The target is a bacterial YdhG-like domain-containing protein, or possibly a single domain of one, and the binder is a 63-residue helical miniprotein.

Target sequence: MKTYETVDEYIADHSGIQQIKLREMRALLCAAAPDALEKINYGIPTLDLKGNLVHFAAAQKHIGFYPGPSGIESFPEECAKYLGGKGTLRFSLTEELPKSLIEKIVRLRVEQNLNKVTKQKKQTK

Starting binder sequence: SKQEEYMREADKLVEKLAKLKGAKLDEEIEKYAKMFAKDRDLSEEERQMIYTYLEFKLDELEQ

Predicted starting complex, target first:
Amino acid sequence: MKTYETVDEYIADHSGIQQIKLREMRALLCAAAPDALEKINYGIPTLDLKGNLVHFAAAQKHIGFYPGPSGIESFPEECAKYLGGKGTLRFSLTEELPKSLIEKIVRLRVEQNLNKVTKQKKQTK
Amino acid sequence: SKQEEYMREADKLVEKLAKLKGAKLDEEIEKYAKMFAKDRDLSEEERQMIYTYLEFKLDELEQ
């Protein structure tokens, strides 16, 4: 089982179109969630903003994006052609990333994480 | 590490889940993540991470 300490190390261990797409995905996610921190969690590149926000990784023929079911279910028509599972979108290495869709999902996930903290703060005595 | 231990244990669930497809797979991934976390008294955040790990590993097998 290969593990990485940083997202930089993860991306550096890939080559060719996979590495190019990983860099593009990383840049897009970080731009959409500028307050998030990068980490490796369970071997997966992860953005963290008040908890796990979104994850991404390279597979053999696609980039996997893992915002979770709550991130995907809000955009069912736009997500349908990329759907890998309830919490997974797959982006072919031979196609452009759907930047607008990814940004929408990340912004929703940011709001969900921030609202969870706000609700917890409001409910505490 | 504890996380590496959990990854090795979750990989055994991936082997079982890999035999399933479609809506049944989606349901079983959630069920397995819940059981995994409950058996180990993991937080809700860790349960969600186990769910993501299972999806990631299954997605890795899709070629």

The site spans target strand residues including N41, I44, H55, A57, H62, Y66 and R90, the loops bearing Y42, G51–N52 and G85–T88, and P69 in a helix. All structures here are computed, and every statement about binding rests on a prediction for the interface, not on a measurement. Each step mutates the working design, the best one so far.

## Step 1

I50W/E62Q is expected to give a weaker binder. In binder helix 3, tryptophan lies against target Y42 as isoleucine does, while in the C-terminal tail glutamine forms a hydrogen bond to target R90. The added bulk or the loss of negative charge beside an arginine may be responsible, and neither mutation is kept.

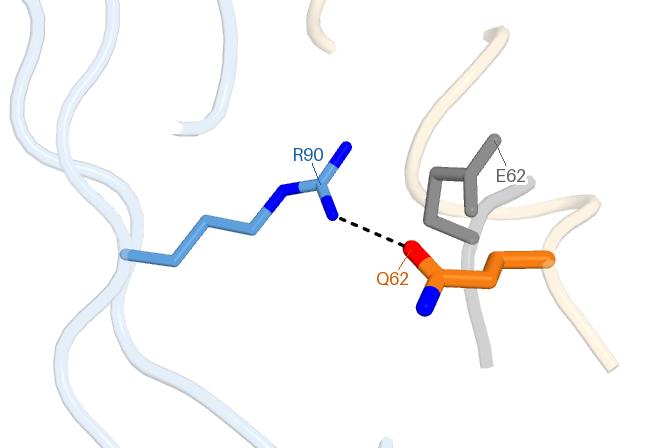
E62Q beside target R90, with the old side chain gray, the new one orange and target residues blue. In every panel, a dashed line is a polar contact in that particular model; only those that persist from model to model count as bonds in the text.

## Step 2

With E55D/E62W, predicted affinity falls. Binder E55, in helix 3, hydrogen-bonds to target T88 and the backbone of G87. The shorter aspartate trades these bonds for a salt bridge with target R90, while the tail tryptophan leaves R90 and only grazes target Q60. Glutamate's length may be needed to reach the loop.

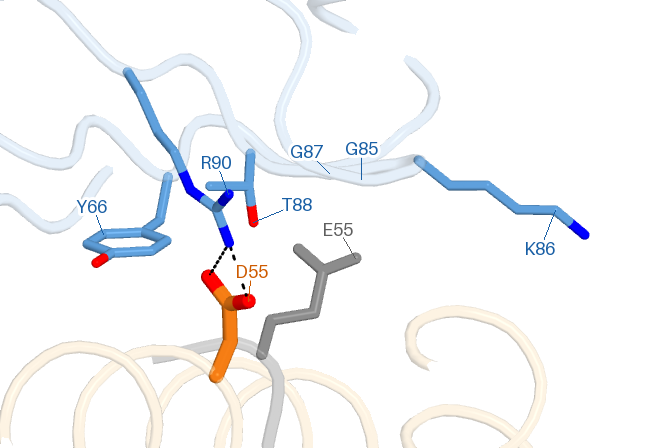
E55D with target Y66, the G85–T88 loop and R90.

## Step 3

Y6E/M7A is predicted to diminish binding sharply. Both positions lie in binder helix 1, facing target Y42. Glutamate keeps that contact and adds a hydrogen bond, but alanine loses methionine's contact with target M1 and hardly reaches Y42. Reduced cover around the tyrosine is a plausible cause.

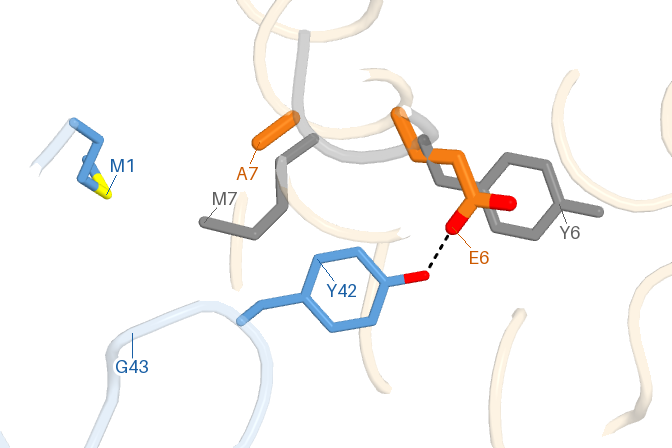
Y6E/M7A with target M1, Y42 and G43.

## Step 4

Predicted binding is greatly reduced by Q3L/D26M. Binder Q3, in helix 1, hydrogen-bonds to target N41 and the backbone of Y42, which a leucine side chain cannot do. In helix 2, methionine gives up aspartate's contact with target K86. Binder Y6 and I50 also leave Y42, suggesting a wider loosening.

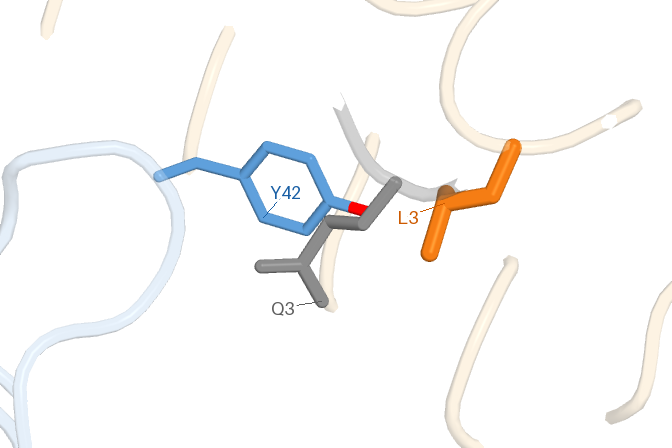
Q3L near target Y42, with the old binder laid onto the new pose.

## Step 5

Y6H/M7R is predicted to boost binding. Histidine stays against target Y42 and adds a hydrogen bond to it. Arginine also rests against the tyrosine, although methionine's contact with target M1 is absent. Unlike the pair in step 3, these residues may add polar bonding while keeping the ring covered. Both enter the working design.

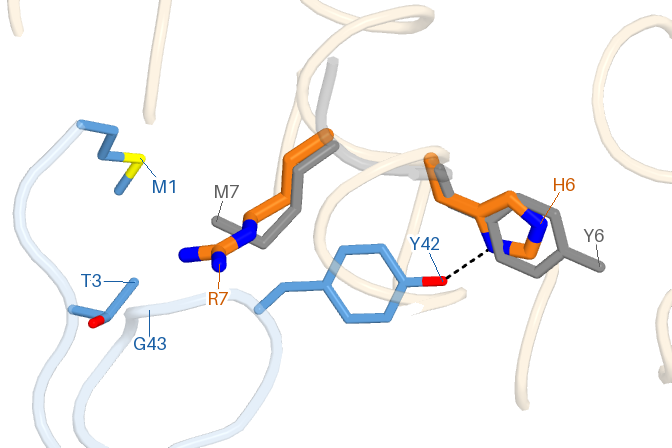
Y6H/M7R with target M1, T3, Y42 and G43.

## Step 6

E45Y/M49A, in helix 3, is expected to hurt considerably. Tyrosine removes a negative charge near target D48 and hydrogen-bonds to target K39, N41 and D48. However, binder M49 spans target N41, Y42 and H55, whereas alanine touches only Y42. The hydrogen bonds from binder Q3 to N41 and H6 to Y42 also disappear. The new bonds may not make up for this lost packing and bonding.

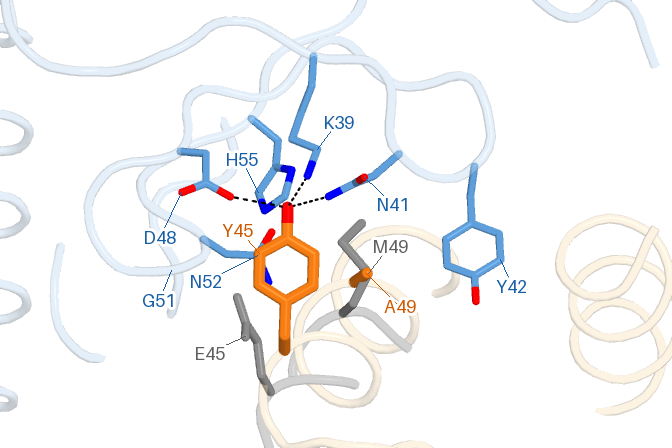
E45Y/M49A with target K39, N41, Y42, D48, G51, N52 and H55.

## Step 7

Predicted affinity rises with E4K/E45D. The shorter aspartate no longer sits close to the like charge of target D48. It settles against target G51 and N52, keeping the hydrogen bond to the N52 backbone and adding one to its side chain. Lysine, in helix 1, only brushes target T3, so position 45 is the likelier contributor, though it is not tested alone. Both mutations are carried forward.

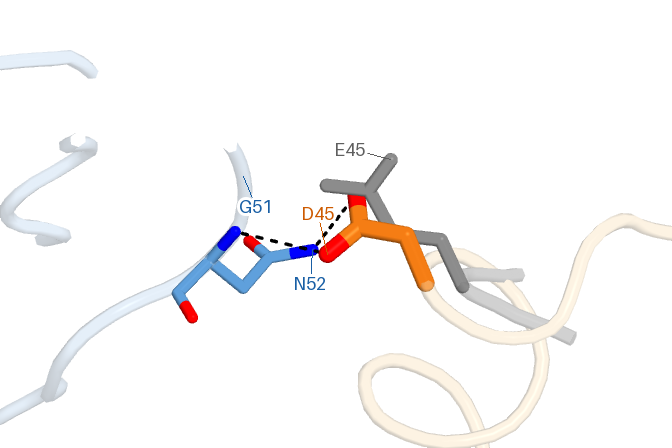
E45D with target G51 and N52.

## Step 8

The T52L/D59L variant is expected to be a much weaker binder. In helix 3, L52 contacts target H55 and Y66, as the smaller threonine does. L59 touches target A59 and R90 but forfeits aspartate's hydrogen bonds to target H62 and Y66 and its salt bridge with R90. Binder D26 and D45 also lose contacts. This step alone cannot separate the two leucines.

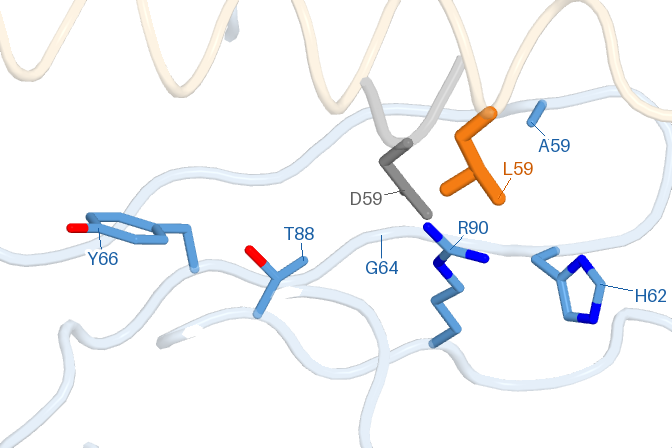
D59L with target A59, H62, G64, Y66, T88 and R90.

## Step 9

Q3A/E44A lowers predicted affinity substantially. Binder position 44, in helix 3, makes no lasting target contact as either residue. Alanine at position 3 loses the hydrogen bonds to target N41 and the Y42 backbone and scarcely meets Y42. As in step 4, removal of the glutamine amide is the likely cost.

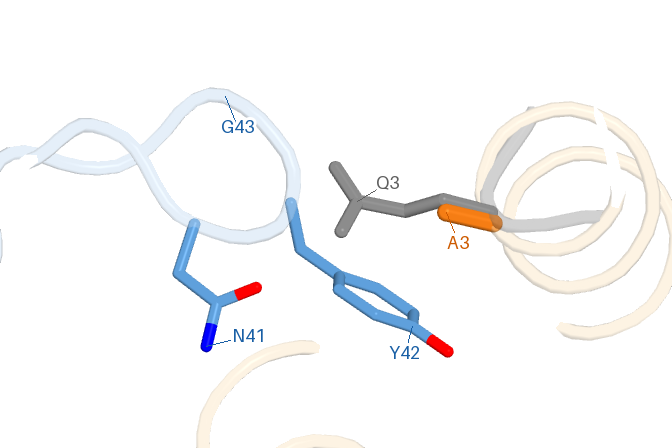
Q3A with target N41, Y42 and G43.

## Step 10

With R7F/E46D, predicted binding is markedly reduced. Phenylalanine takes arginine's place against target Y42. In the working design, binder E46 of helix 3 touches and hydrogen-bonds to that tyrosine, but the shorter aspartate falls out of contact. Both mutations remove a potential polar partner near Y42, and either could matter.

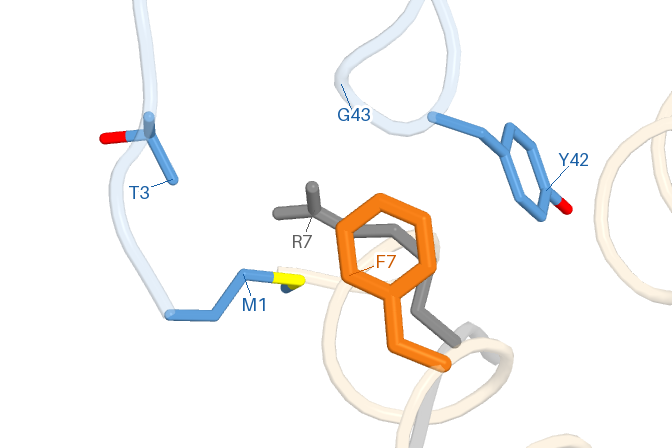
R7F with target M1, T3, Y42 and G43.

## Step 11

D26Y/Y51W is predicted to diminish binding greatly. Tyrosine contacts target G85 and K86 and hydrogen-bonds to the K86 backbone. Tryptophan, in helix 3, keeps target P69 and extends to K86 and G87, while binder M49 loses target N52. The mostly richer contacts do not explain the result, though the loss of an acid near K86 may contribute.

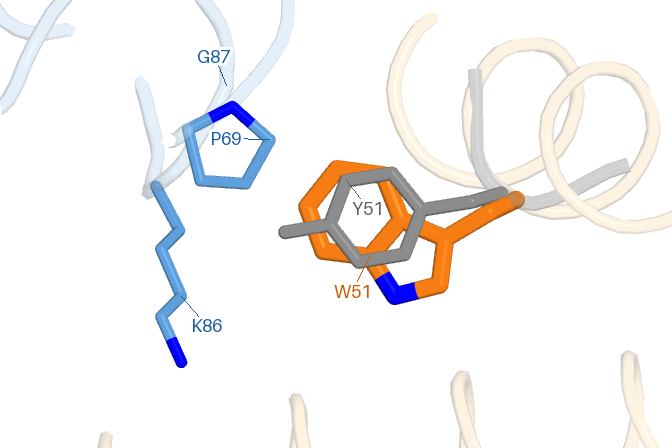
Y51W with target P69, K86 and G87.

## Step 12

Predicted binding is essentially unchanged by I50V/D59L, and the working design stays as it is. Valine preserves the contact with target Y42. L59 again exchanges aspartate's polar bonds for contact with target A59 and R90. Those bonds therefore seem dispensable, and T52L becomes the likelier cause of the decline in step 8, unless I50V compensates here.

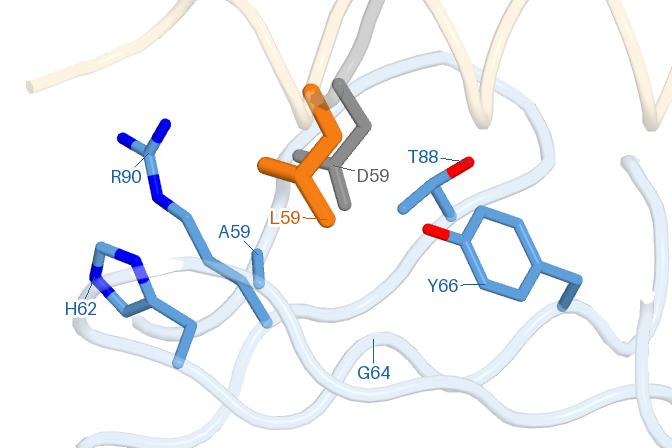
D59L with target A59, H62, G64, Y66, T88 and R90.

## Step 13

D26E/E46P brings a steep fall in predicted affinity. Glutamate keeps the charge at position 26 but only skims target K86, and proline abandons the interaction of binder E46 with target Y42. The binder is repositioned: its R47 and Q48 meet target P67–P69, and its Q3 leaves N41 and Y42. Proline lacks a backbone amide hydrogen and may distort helix 3.

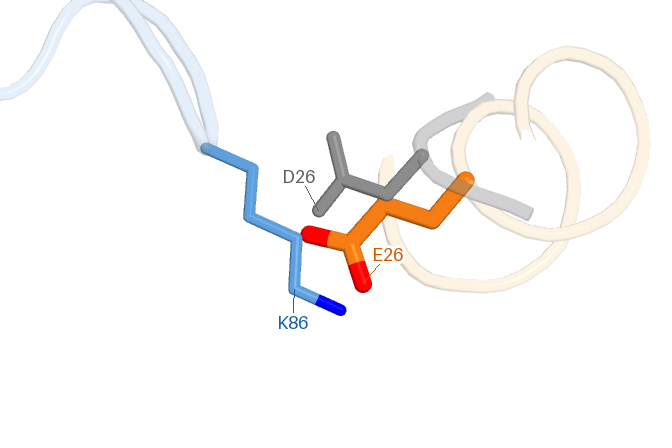
D26E with target K86.

## Step 14

F56Y/E60L, toward the end of helix 3, is expected to help. Tyrosine retains phenylalanine's contacts with target I44, A57 and Y66, though not with M1, and its hydroxyl has no evident partner. Leucine reaches target A59, where glutamate makes no consistent contact. Extending the nonpolar surface may explain the gain, although the mutations are not separated. Both join the working design.

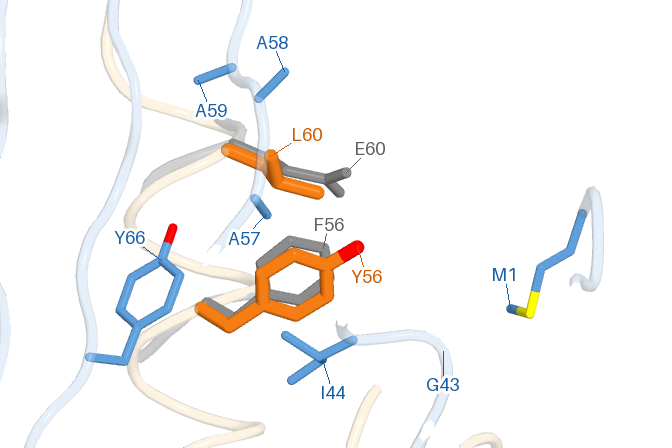
F56Y/E60L with target M1, G43, I44, A57–A59 and Y66.

## Step 15

R7Y/D45L is expected to make a far weaker binder. In the working design, binder R7 touches target M1 and Y42 and hydrogen-bonds to the Y42 backbone, whereas tyrosine keeps only the contact with Y42. Leucine loses aspartate's hold on target G51 and N52. The binder moves and its Q3 disengages, suggesting that one or both polar residues help position it.

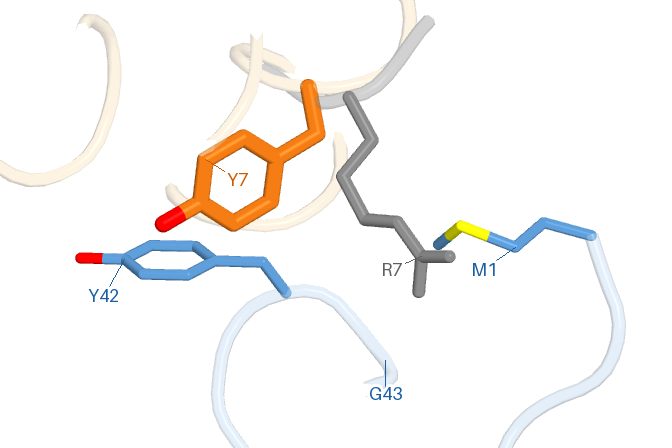
R7Y with target M1, Y42 and G43.

## Step 16

Predicted affinity drops heavily with R7P/D26L. The mutations replace the binder arginine facing target M1 and Y42 and the aspartate facing target K86. The modelled complex is too uncertain for new contacts to be assigned, but proline within helix 1 could disrupt the segment that meets Y42.

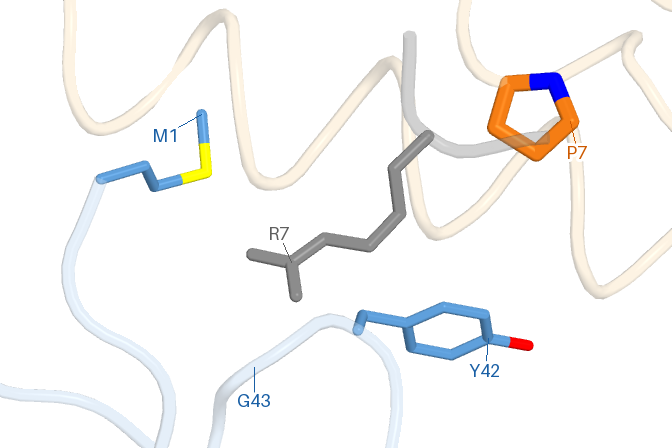
R7P with target M1, Y42 and G43.

## Step 17

D11E/D41S is expected to hurt badly. Binder D11, in helix 1, only grazes target M1, and glutamate loses even that. Binder position 41, in a loop, stays clear of the target. Elsewhere, binder Q3 loses its bond to the target Y42 backbone and D26 leaves target K86. The local contacts do not account for so large an effect.

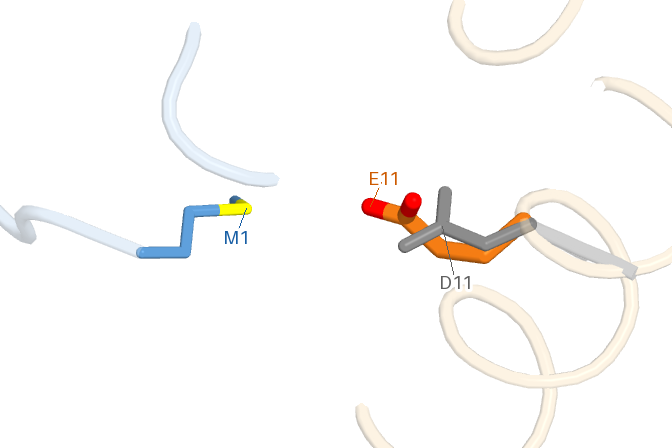
D11E with target M1.

## Step 18

D41A/E62N leaves predicted binding about the same and is not adopted. Binder position 41 remains away from the target. Asparagine stays against target R90 but lacks the salt bridge that binder E62 makes in the working design. That charge thus appears nonessential, which casts some suspicion on I50W in step 1.

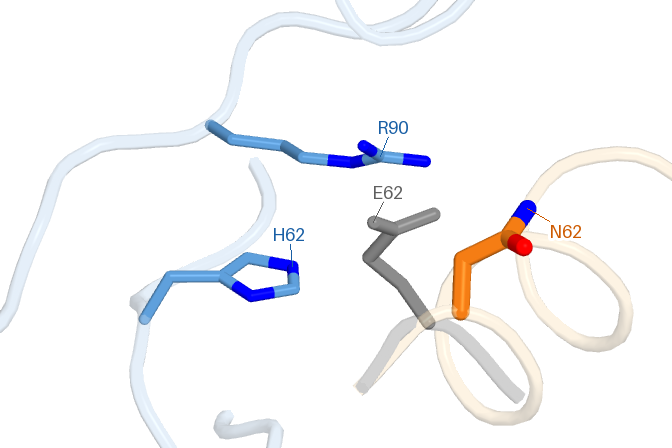
E62N with target H62 and R90.

## Step 19

Under Q3V/D26Y, predicted affinity falls sharply. Valine touches target Y42 but cannot reproduce glutamine's hydrogen bonds to N41 and the Y42 backbone. Tyrosine lies against target G85 and K86, and binder M49 again loses target N52. Each position has also been changed in other steps with large predicted losses, so either may contribute.

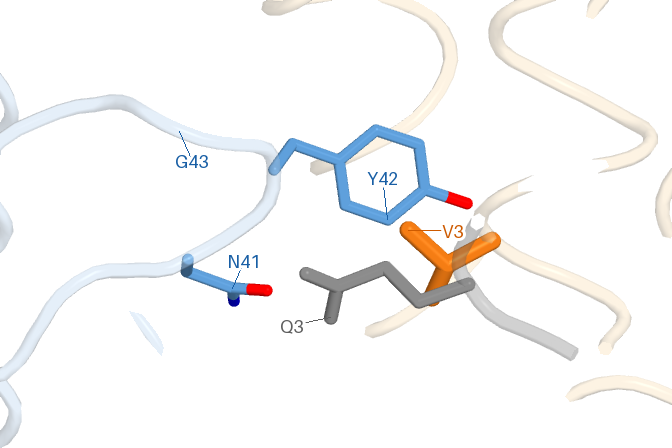
Q3V with target N41, Y42 and G43.

## Final design and target preferences

The best design is that of step 14, carrying E4K/Y6H/M7R/E45D/F56Y/E60L. It is expected to be a much stronger binder than the start, and its interface is modelled with confidence.

Final binder sequence: SKQKEHRREADKLVEKLAKLKGAKLDEEIEKYAKMFAKDRDLSEDERQMIYTYLEYKLDLLEQ

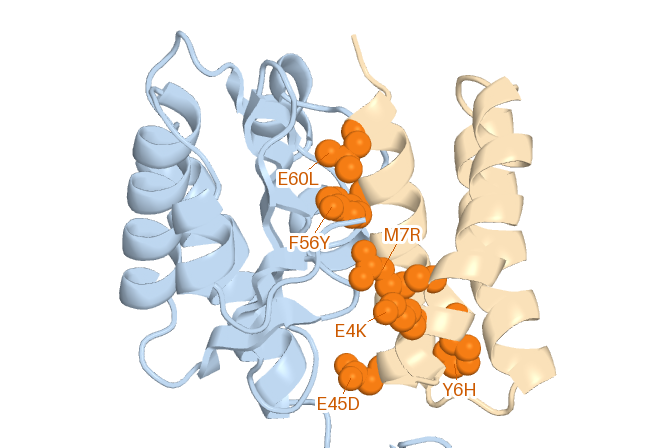
The final complex, with the target pale blue, the binder pale orange and side chains that differ from the start as orange spheres.

Because mutations come in pairs, preferences at single positions are inferences. Around target Y42, the predictions favor side chains that both cover the residue and hydrogen-bond to it: binder Q3, which also reaches target N41, together with H6 and R7. Binder M49, I50 and Y53 supply nonpolar contact with the same tyrosine.

Along helix 3, they favor a short aspartate at 45 for target G51 and N52, a compact threonine at 52 against target H55 and Y66, and a glutamate at 55 long enough to reach the K86–T88 loop. An aromatic ring at 56 suits target I44, A57 and Y66, with leucine at 60 beside target A59. Binder Y51 meets target P69, and D26 is best left facing target K86. The salt bridges from binder D59 and E62 to target R90 appear more negotiable.

The predictions disfavor nonpolar replacements for binder Q3, aromatic residues at 7, shortening of E46 or M49, bulkier side chains at 50–52, and proline within the helices. Extra contacts made by large aromatic residues do not by themselves raise predicted affinity.